# Interface mutations in a minibinder against PTS transporter subunit EIIB

The target was PTS transporter subunit EIIB from Bacillales.

Target sequence: KKGGTASSEQPKSTVNEYDDKAAYYLKGLGSKENIKDVTNCTTRLRLTVNDESKVQDSSYFTHNQMAHGLVKSGKSVQVVVGMSVSQVREAFEHLVYEEER

Starting binder sequence: NLLLRRAINLQLPEFSARQKEFYRRRMVKFEDAFRRKKGREPTMADAILFLFDAIDDAAEAGEGFGNPEAANQ

Predicted complex (target, then binder):
Amino acid sequence: KKGGTASSEQPKSTVNEYDDKAAYYLKGLGSKENIKDVTNCTTRLRLTVNDESKVQDSSYFTHNQMAHGLVKSGKSVQVVVGMSVSQVREAFEHLVYEEER
Amino acid sequence: NLLLRRAINLQLPEFSARQKEFYRRRMVKFEDAFRRKKGREPTMADAILFLFDAIDDAAEAGEGFGNPEAANQ
């Protein structure tokens, strides 16, 4: 189990799935330059993108069970992650905000 | 019914039996409504999306899963 004490010393091996999902979603959302805002609810990443035409369709996101679905309304995008959304969001924000920007 | 149980058990193994039953009942209504609105049978993917919507809605309404109060209901 992903206990609290283990998370401080983990080599991130248990989050490889989360890192993989985050990277995959980011590609489908038009890369980090297309990301204006990120938050989440209990099961979904909620994003605002700059250019909605760069967002792949739902079949991209559900491919290989990476996500359960995608909901778009204009520049508002939701990726249905499931119960691991908080861990995926952390990995996603790391990719968008911390490394190259 | 089987679709619903499968979705709930695969996606929410940590939920209590009472929490699973709450969502199971909502999903039974979902199948009939989905069929009428979309004109097709829902798939597992449709059921999972509806389940997660129901979880998000319940969380917003203060019907949390994993809360001590919810476990007693």
């Amino acid at each position: 189990k992903k206990g609290g004490t283990a998370s401080s010393e983990q080599p991130k091996s248990t989050v490889n799935e989360y890192d993989d999902k985050a990277a995959y979603y980011l590609k489908g959302l038009g890369s980090k330059e297309n990301i204006k805002d990120v938050t989440n609810c209990t099961t979904r990443l909620r994003l605002t993108v700059n250019d909605e035409s760069k967002v792949q369709d739902s079949s991209y996101f559900t491919h290989n069970q990476m996500a359960h679905g995608l909901v778009k309304s204009g520049k508002s995008v939701q990726v249905v992650v499931g119960m691991s959304v908080s861990q995926v969001r952390e990995a996603f924000e790391h990719l968008v905000y911390e490394e190259e920007r | 019914n089987l679709l619903l149980r499968r979705a709930i058990n695969l996606q929410l193994p940590e939920f209590s039996a009472r929490q699973k039953e709450f969502y199971r009942r909502r999903m039974v209504k979902f199948e009939d409504a989905f069929r009428r609105k979309k004109g097709r049978e829902p798939t597992m993917a449709d059921a999972i999306l509806f389940l997660f919507d129901a979880i998000d809605d319940a969380a917003e309404a203060g019907e949390g899963f994993g809360n001590p109060e919810a476990a007693n209901q």

All structures and binding changes described here were predicted computationally, not observed experimentally.

## Helix 3 and the surface around target H68, V80 and M83

The first variant changed the binder's F to I at position 15, I to N at position 48 and I to D at position 55. The original residues lay against target M83, H68 and the T42/T43 pair, respectively. Together, the mutations severely hurt predicted binding, and the starting design was kept. No reliable complex emerged, possibly because nonpolar contacts were lost, though no single mutation could be blamed.

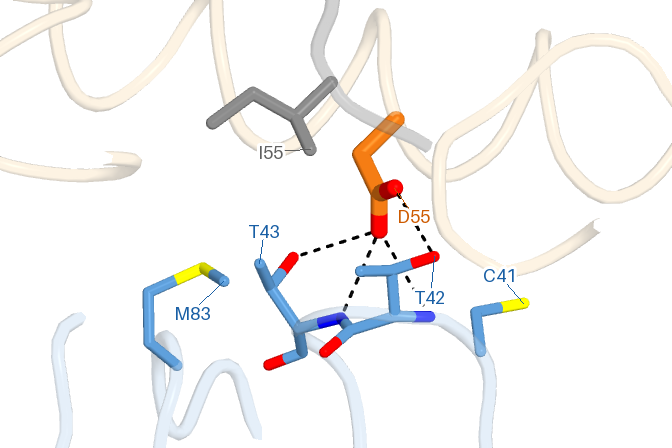
I to D at binder position 55, with the old side chain gray, the new one orange, and target C41, T42, T43 and M83 blue. Here and below, any dashes link polar atoms that lie close in one sampled model; the text goes by what most predictions agree on, which may be fewer bonds.

L to R at position 49 replaced a helix 3 leucine that touched target H68 and V80. Introducing it increased predicted affinity, and this variant became the best design so far. The arginine retained the V80 contact but sat near target R44, another positive charge, so the contacts did not explain the gain.

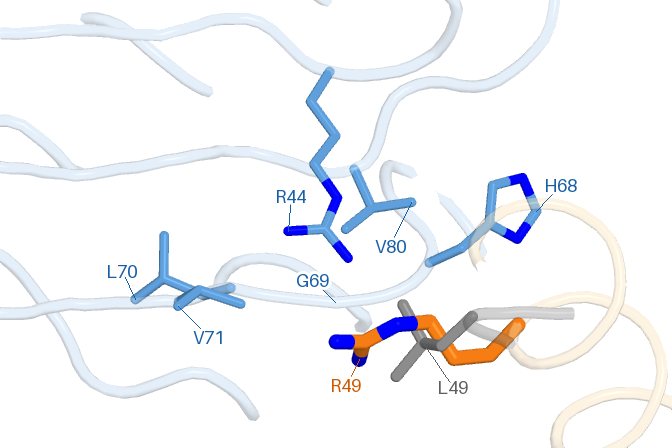
L to R at position 49, with target R44, H68 and V80.

R to M at position 49 exchanged that arginine, beside target V80 and R44, for an uncharged side chain. This made for a worse predicted binder, and arginine stayed. Methionine touched target H68 and V80, as leucine had, leaving the advantage of arginine unexplained.

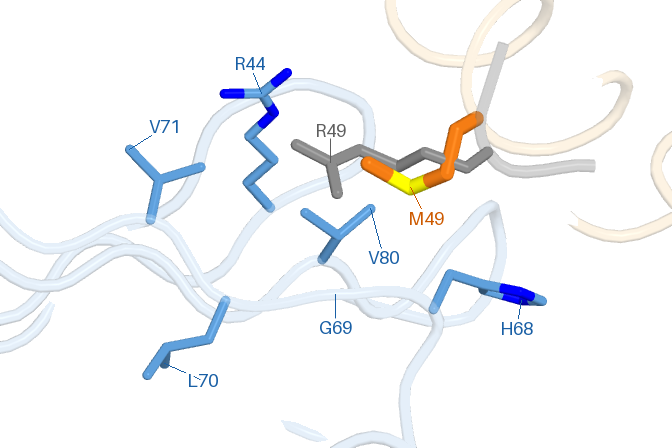
R to M at position 49, near target R44, H68 and V80.

The next variant combined F to M at position 15, R to H at position 49 and F to A at position 52. Binder F15 had grazed target M83, R49 had touched target V80, and F52 had nestled among target T43, H68, V80, G82 and M83. The modelled hold became far looser, and the variant was dropped. It had no dependable bound arrangement. Removing the central aromatic ring was a plausible cause, but was not tested alone.

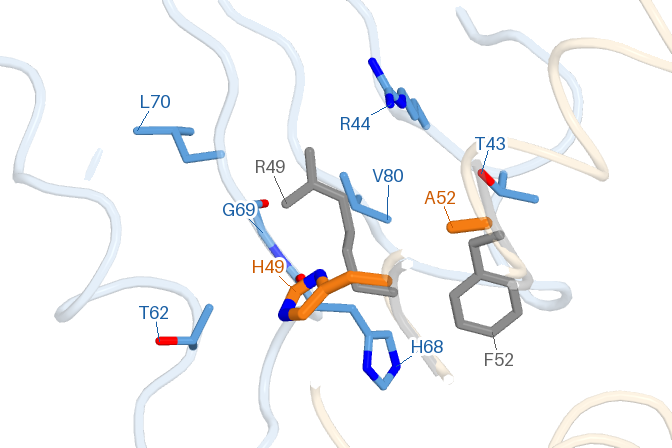
F to A at position 52 and R to H at position 49, overlaid on the earlier pose with target T43, R44, H68 and V80.

Q to S at position 11, I to Q at position 48 and R to T at position 49 altered residues that brushed target M83, rested on H68 and touched V80, respectively. Following these mutations, the binder was predicted to bind far more weakly, and none was kept. Its placement on the target was uncertain. Reduced nonpolar contact with the target's strands may have contributed.

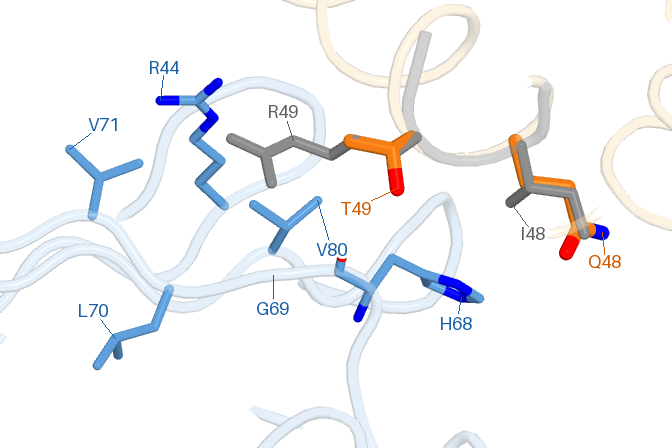
R to T at position 49 and I to Q at position 48, overlaid on the earlier pose with target R44, H68 and V80.

## Helix 3 along target T42, T43 and V80

A to D at position 59 replaced a small helix 3 residue that only just reached target T42. It greatly helped predicted binding and was carried forward. The aspartate lay against T42 and hydrogen bonded to it. Binder loop residue N67 also gained hydrogen bonds to the backbone of target T42 and M83, and settled against M83. The carboxylate probably gave the threonine a polar partner that alanine could not, with the loop contacts adding support.

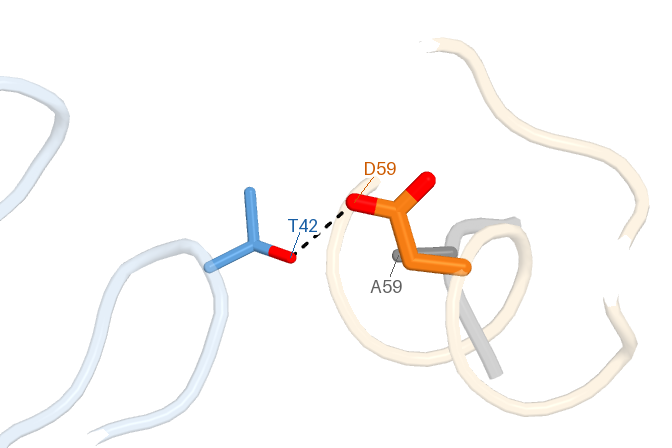
A to D at position 59, with target T42.

Another variant carried F to V at position 15, R to M at position 49 and I to N at position 55. The outgoing residues contacted target M83, V80 and the T42/T43 pair, respectively. Introducing the set sharply decreased computed affinity, and it was discarded. No well-defined complex was obtained. Methionine at position 49 had been unfavorable alone, and reduced packing at the other two sites may have added to the loss.

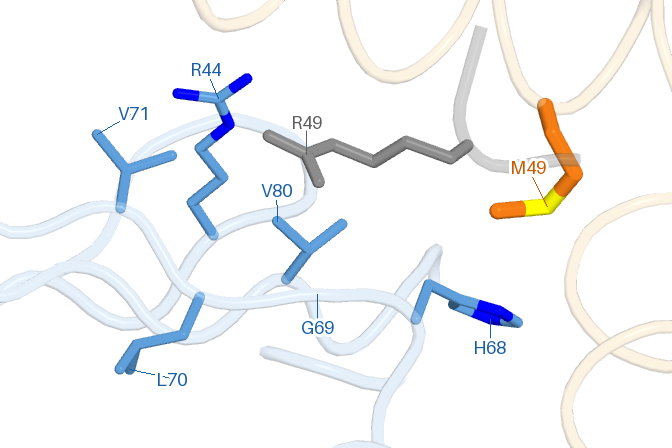
R to M at position 49, beside target R44, H68, V71 and V80.

R to L at position 49 restored the starting residue in place of the arginine near target V80 and R44. This left the predicted hold looser than that of the best design so far, which kept arginine. Leucine touched target H68 and V80, but the binder shifted, and its F15, D56 and D59 lost packing against target M83, R44 and T42, respectively. Position 49 may therefore have influenced how the whole binder sat.

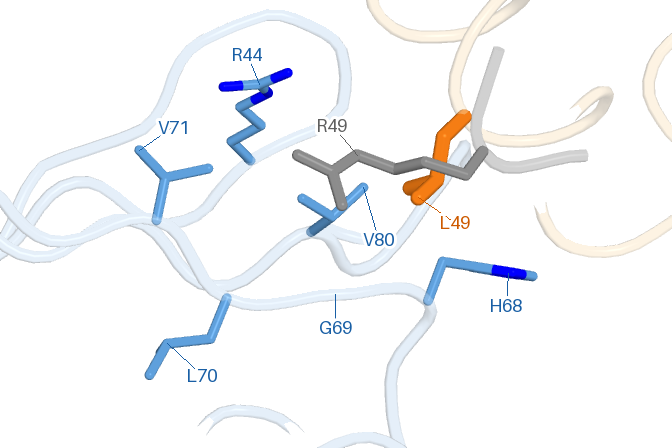
R to L at position 49, with target R44, H68 and V80.

## The helix 3 face opposite target T43 and R44

E to D at position 14, F to Y at position 52 and D to E at position 56 were made together. Binder E14 had no persistent target contact, F52 lay between target T43, H68, V80, G82 and M83, and D56 hydrogen bonded to target T43 and formed a salt bridge with R44. Following the mutations, predicted binding was weaker, and the variant was set aside. Position 14 remained free and tyrosine preserved the ring's contacts. Glutamate at position 56 kept the T43 hydrogen bonds and touched target C41 and R44, but lost the salt bridge, a possible cause that was not isolated.

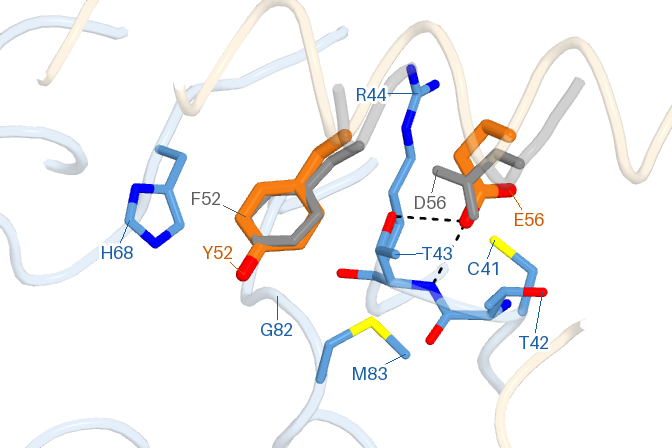
F to Y at position 52 and D to E at position 56, with target C41, T43, R44, H68 and M83.

D to A at position 53 removed the binder's other carboxylate paired with target R44. This badly hurt predicted binding and was not retained. Alanine made no lasting contact, binder R49 traded target V80 for H68, and binder F15 left target M83. A new hydrogen bond from binder D56 to the target T42 backbone apparently could not make up for the missing salt bridge.

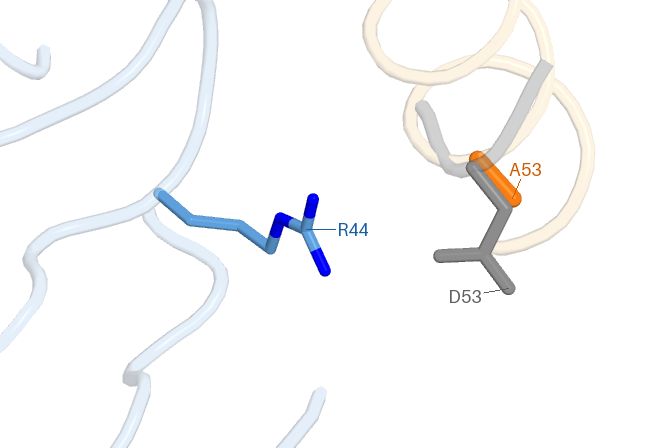
D to A at position 53, with target R44.

D to W at position 56 replaced the aspartate that bonded to the side chain and backbone of target T43 and paired with R44. Introducing tryptophan greatly decreased predicted affinity, so aspartate stayed. The binder could not be placed reliably, probably because a bulky indole could neither fit this polar site nor accept its hydrogen bonds.

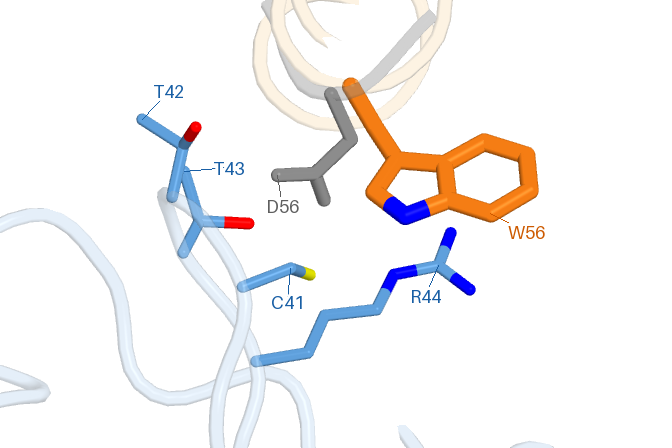
D to W at position 56, overlaid on the earlier pose with target C41, T42, T43 and R44.

D to E at position 53 lengthened a salt bridge partner of target R44 while preserving its charge. Against the target, this made for a worse binder in the predictions, and it was rejected. The binder moved, glutamate only skimmed R44, and binder R49 lost target V80. The pairing seemed to depend on side chain length as well as charge.

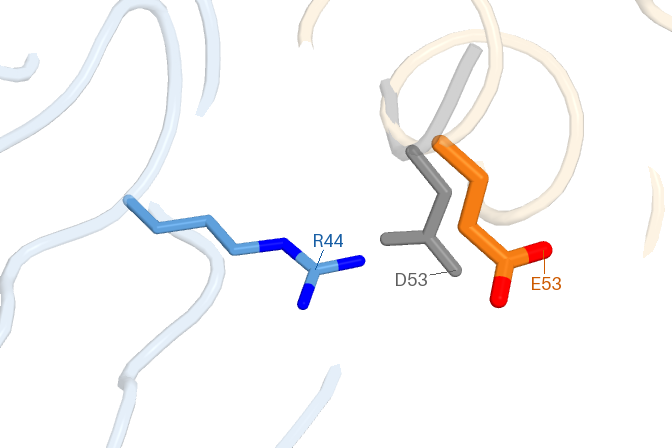
D to E at position 53 beside target R44, with the old binder overlaid on the new pose.

D to F at position 53 put an aromatic ring in place of the same partner of target R44. It left the computed hold far looser and was not adopted. The ring lay against target R44 and V71, but the binder was displaced, its F15 and R49 losing target M83 and V80. Nonpolar contact appeared to be a poor substitute for the charge pair.

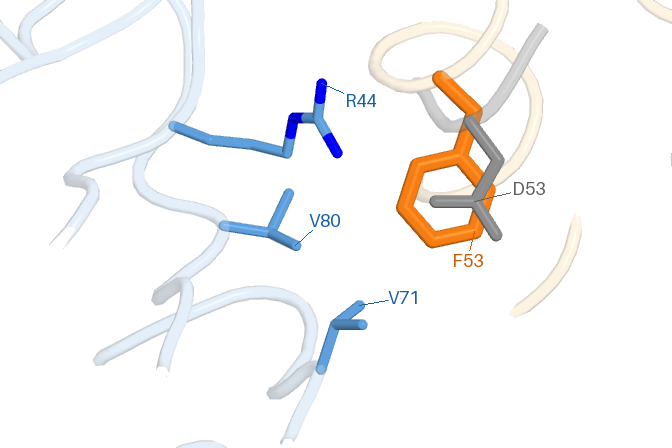
D to F at position 53, with target R44, V71 and V80.

## Packing around target H68, T42 and M83

E to R at position 14, I to V at position 48 and I to L at position 55 were combined. Binder E14 had no regular partner on the target, I48 touched target H68, and I55 touched target T42 and T43. Following these mutations, the binder was predicted to bind more strongly, and all three were carried forward. Arginine made no stable contact, valine kept H68, and leucine reached target M83 as well as both threonines. Binder D56 gained a hydrogen bond to the target T42 backbone, while binder E69 lost contact with M83. Leucine may have fitted better, but the credit could not be assigned to one mutation.

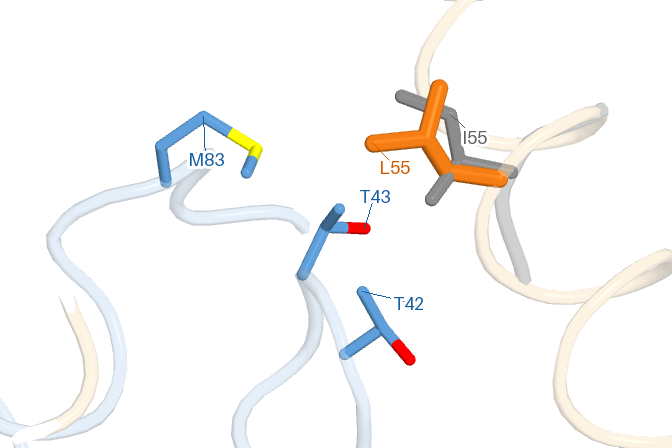
I to L at position 55, with target T42, T43 and M83.

The next variant had F to S at position 52, D to N at position 59 and N to W at position 67. Binder F52 had spanned target T43, H68, V80, G82 and M83, while D59 had hydrogen bonded to target T42, and N67 to the backbone of T42 and M83. The combination greatly hurt modelled binding and was dropped. No trustworthy complex remained, perhaps because central packing and nearby hydrogen bonds were disturbed at once.

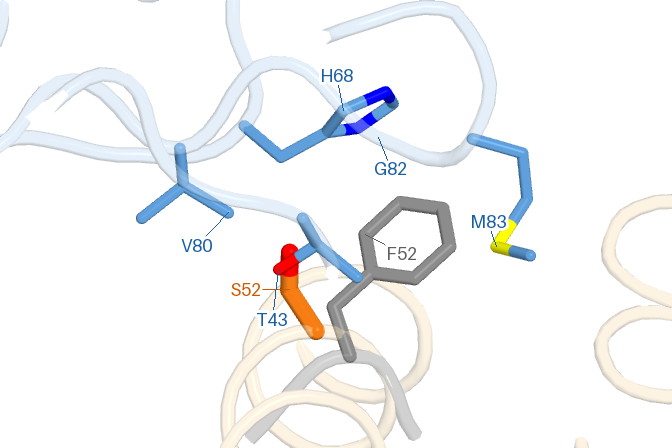
F to S at position 52, overlaid on the earlier pose with target T43, H68, V80, G82 and M83.

## Polar contacts with target Q87 and R44

E to D at position 69 shortened a binder loop residue whose backbone hydrogen bonded to target Q87. Introducing it left predicted affinity about the same, and glutamate was retained. The bond persisted, presumably because a backbone contact depended little on side chain length.

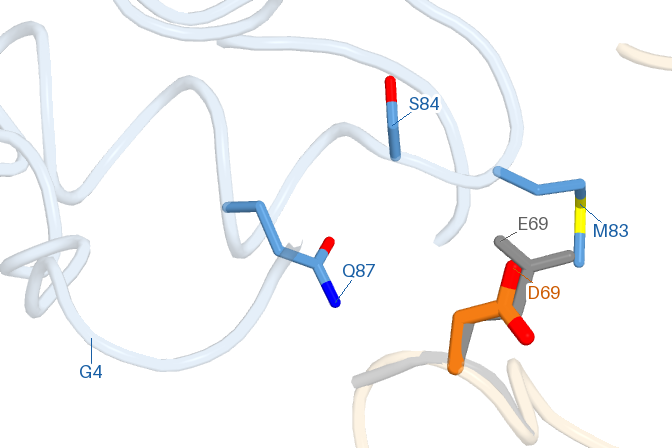
E to D at position 69, with target M83, S84 and Q87.

E to P at position 69 placed a cyclic residue at that backbone contact with target Q87. This made for a poorer predicted binder and was not kept. Proline had no sustained target contact, and binder N67 lost its hydrogen bond to the target T42 backbone. Proline lacks an amide hydrogen and restricts the backbone, either of which could have disrupted the loop's bonds.

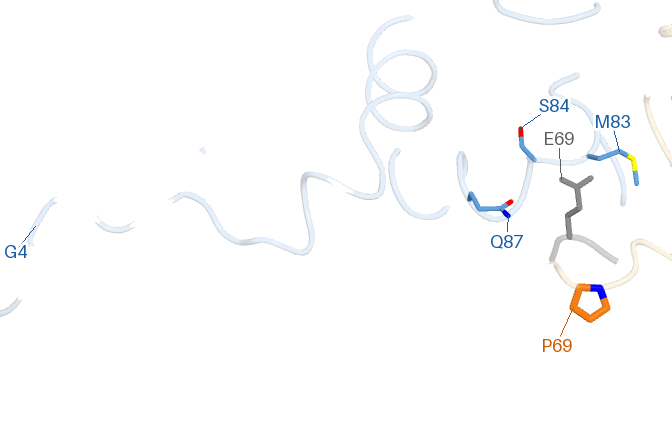
E to P at position 69, with target M83, S84 and Q87.

D to R at position 53 reversed the charge of a residue salt-bridged to target R44. It left the predicted hold far looser than that of the best design so far, and aspartate remained. The new arginine sat close to R44, and binder R49 lost target V80. Repulsion had probably replaced attraction.

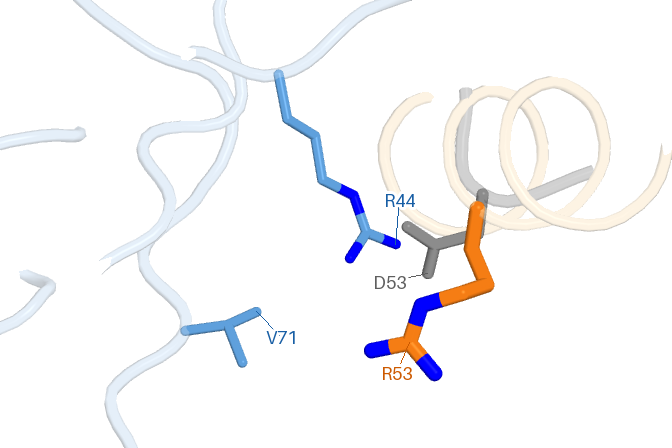
D to R at position 53, with target R44 and V71.

## The whole interface

The best design overall carried E to R at position 14, I to V at position 48, L to R at position 49, I to L at position 55 and A to D at position 59. It was predicted to bind far better than the starting design, with a well-defined modelled interface.

Final binder sequence: NLLLRRAINLQLPRFSARQKEFYRRRMVKFEDAFRRKKGREPTMADAVRFLFDALDDADEAGEGFGNPEAANQ

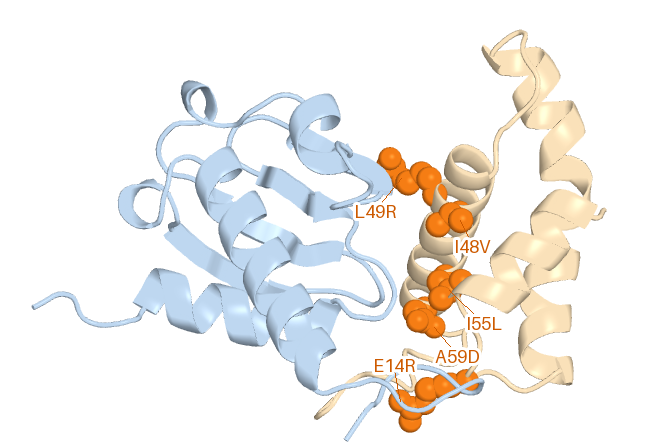
The final complex, with the target pale blue, the binder pale orange and side chains differing from the start as orange spheres.

The predictions favored a helix presenting short acidic side chains to target T42, T43 and R44. Binder D53 paired with R44, D56 joined that pairing and hydrogen bonded to the threonine loop, and D59 hydrogen bonded to T42. Beside them, the favored designs had a nonpolar patch: phenylalanine at binder position 52, aliphatic residues at 48 and 55, and binder L12 and F15 against target M83. Support for this patch came only from modelled contacts and combined mutations. Arginine was preferred to leucine or methionine at position 49, for unclear reasons. Binder N67 and the backbone at position 69, where either acidic residue served, added hydrogen bonds from a loop.

The predictions disfavored removing, lengthening or reversing the acidic side chain at position 53, as well as tryptophan at 56, proline at 69, and combinations that stripped the ring from 52 or made 48 or 55 polar.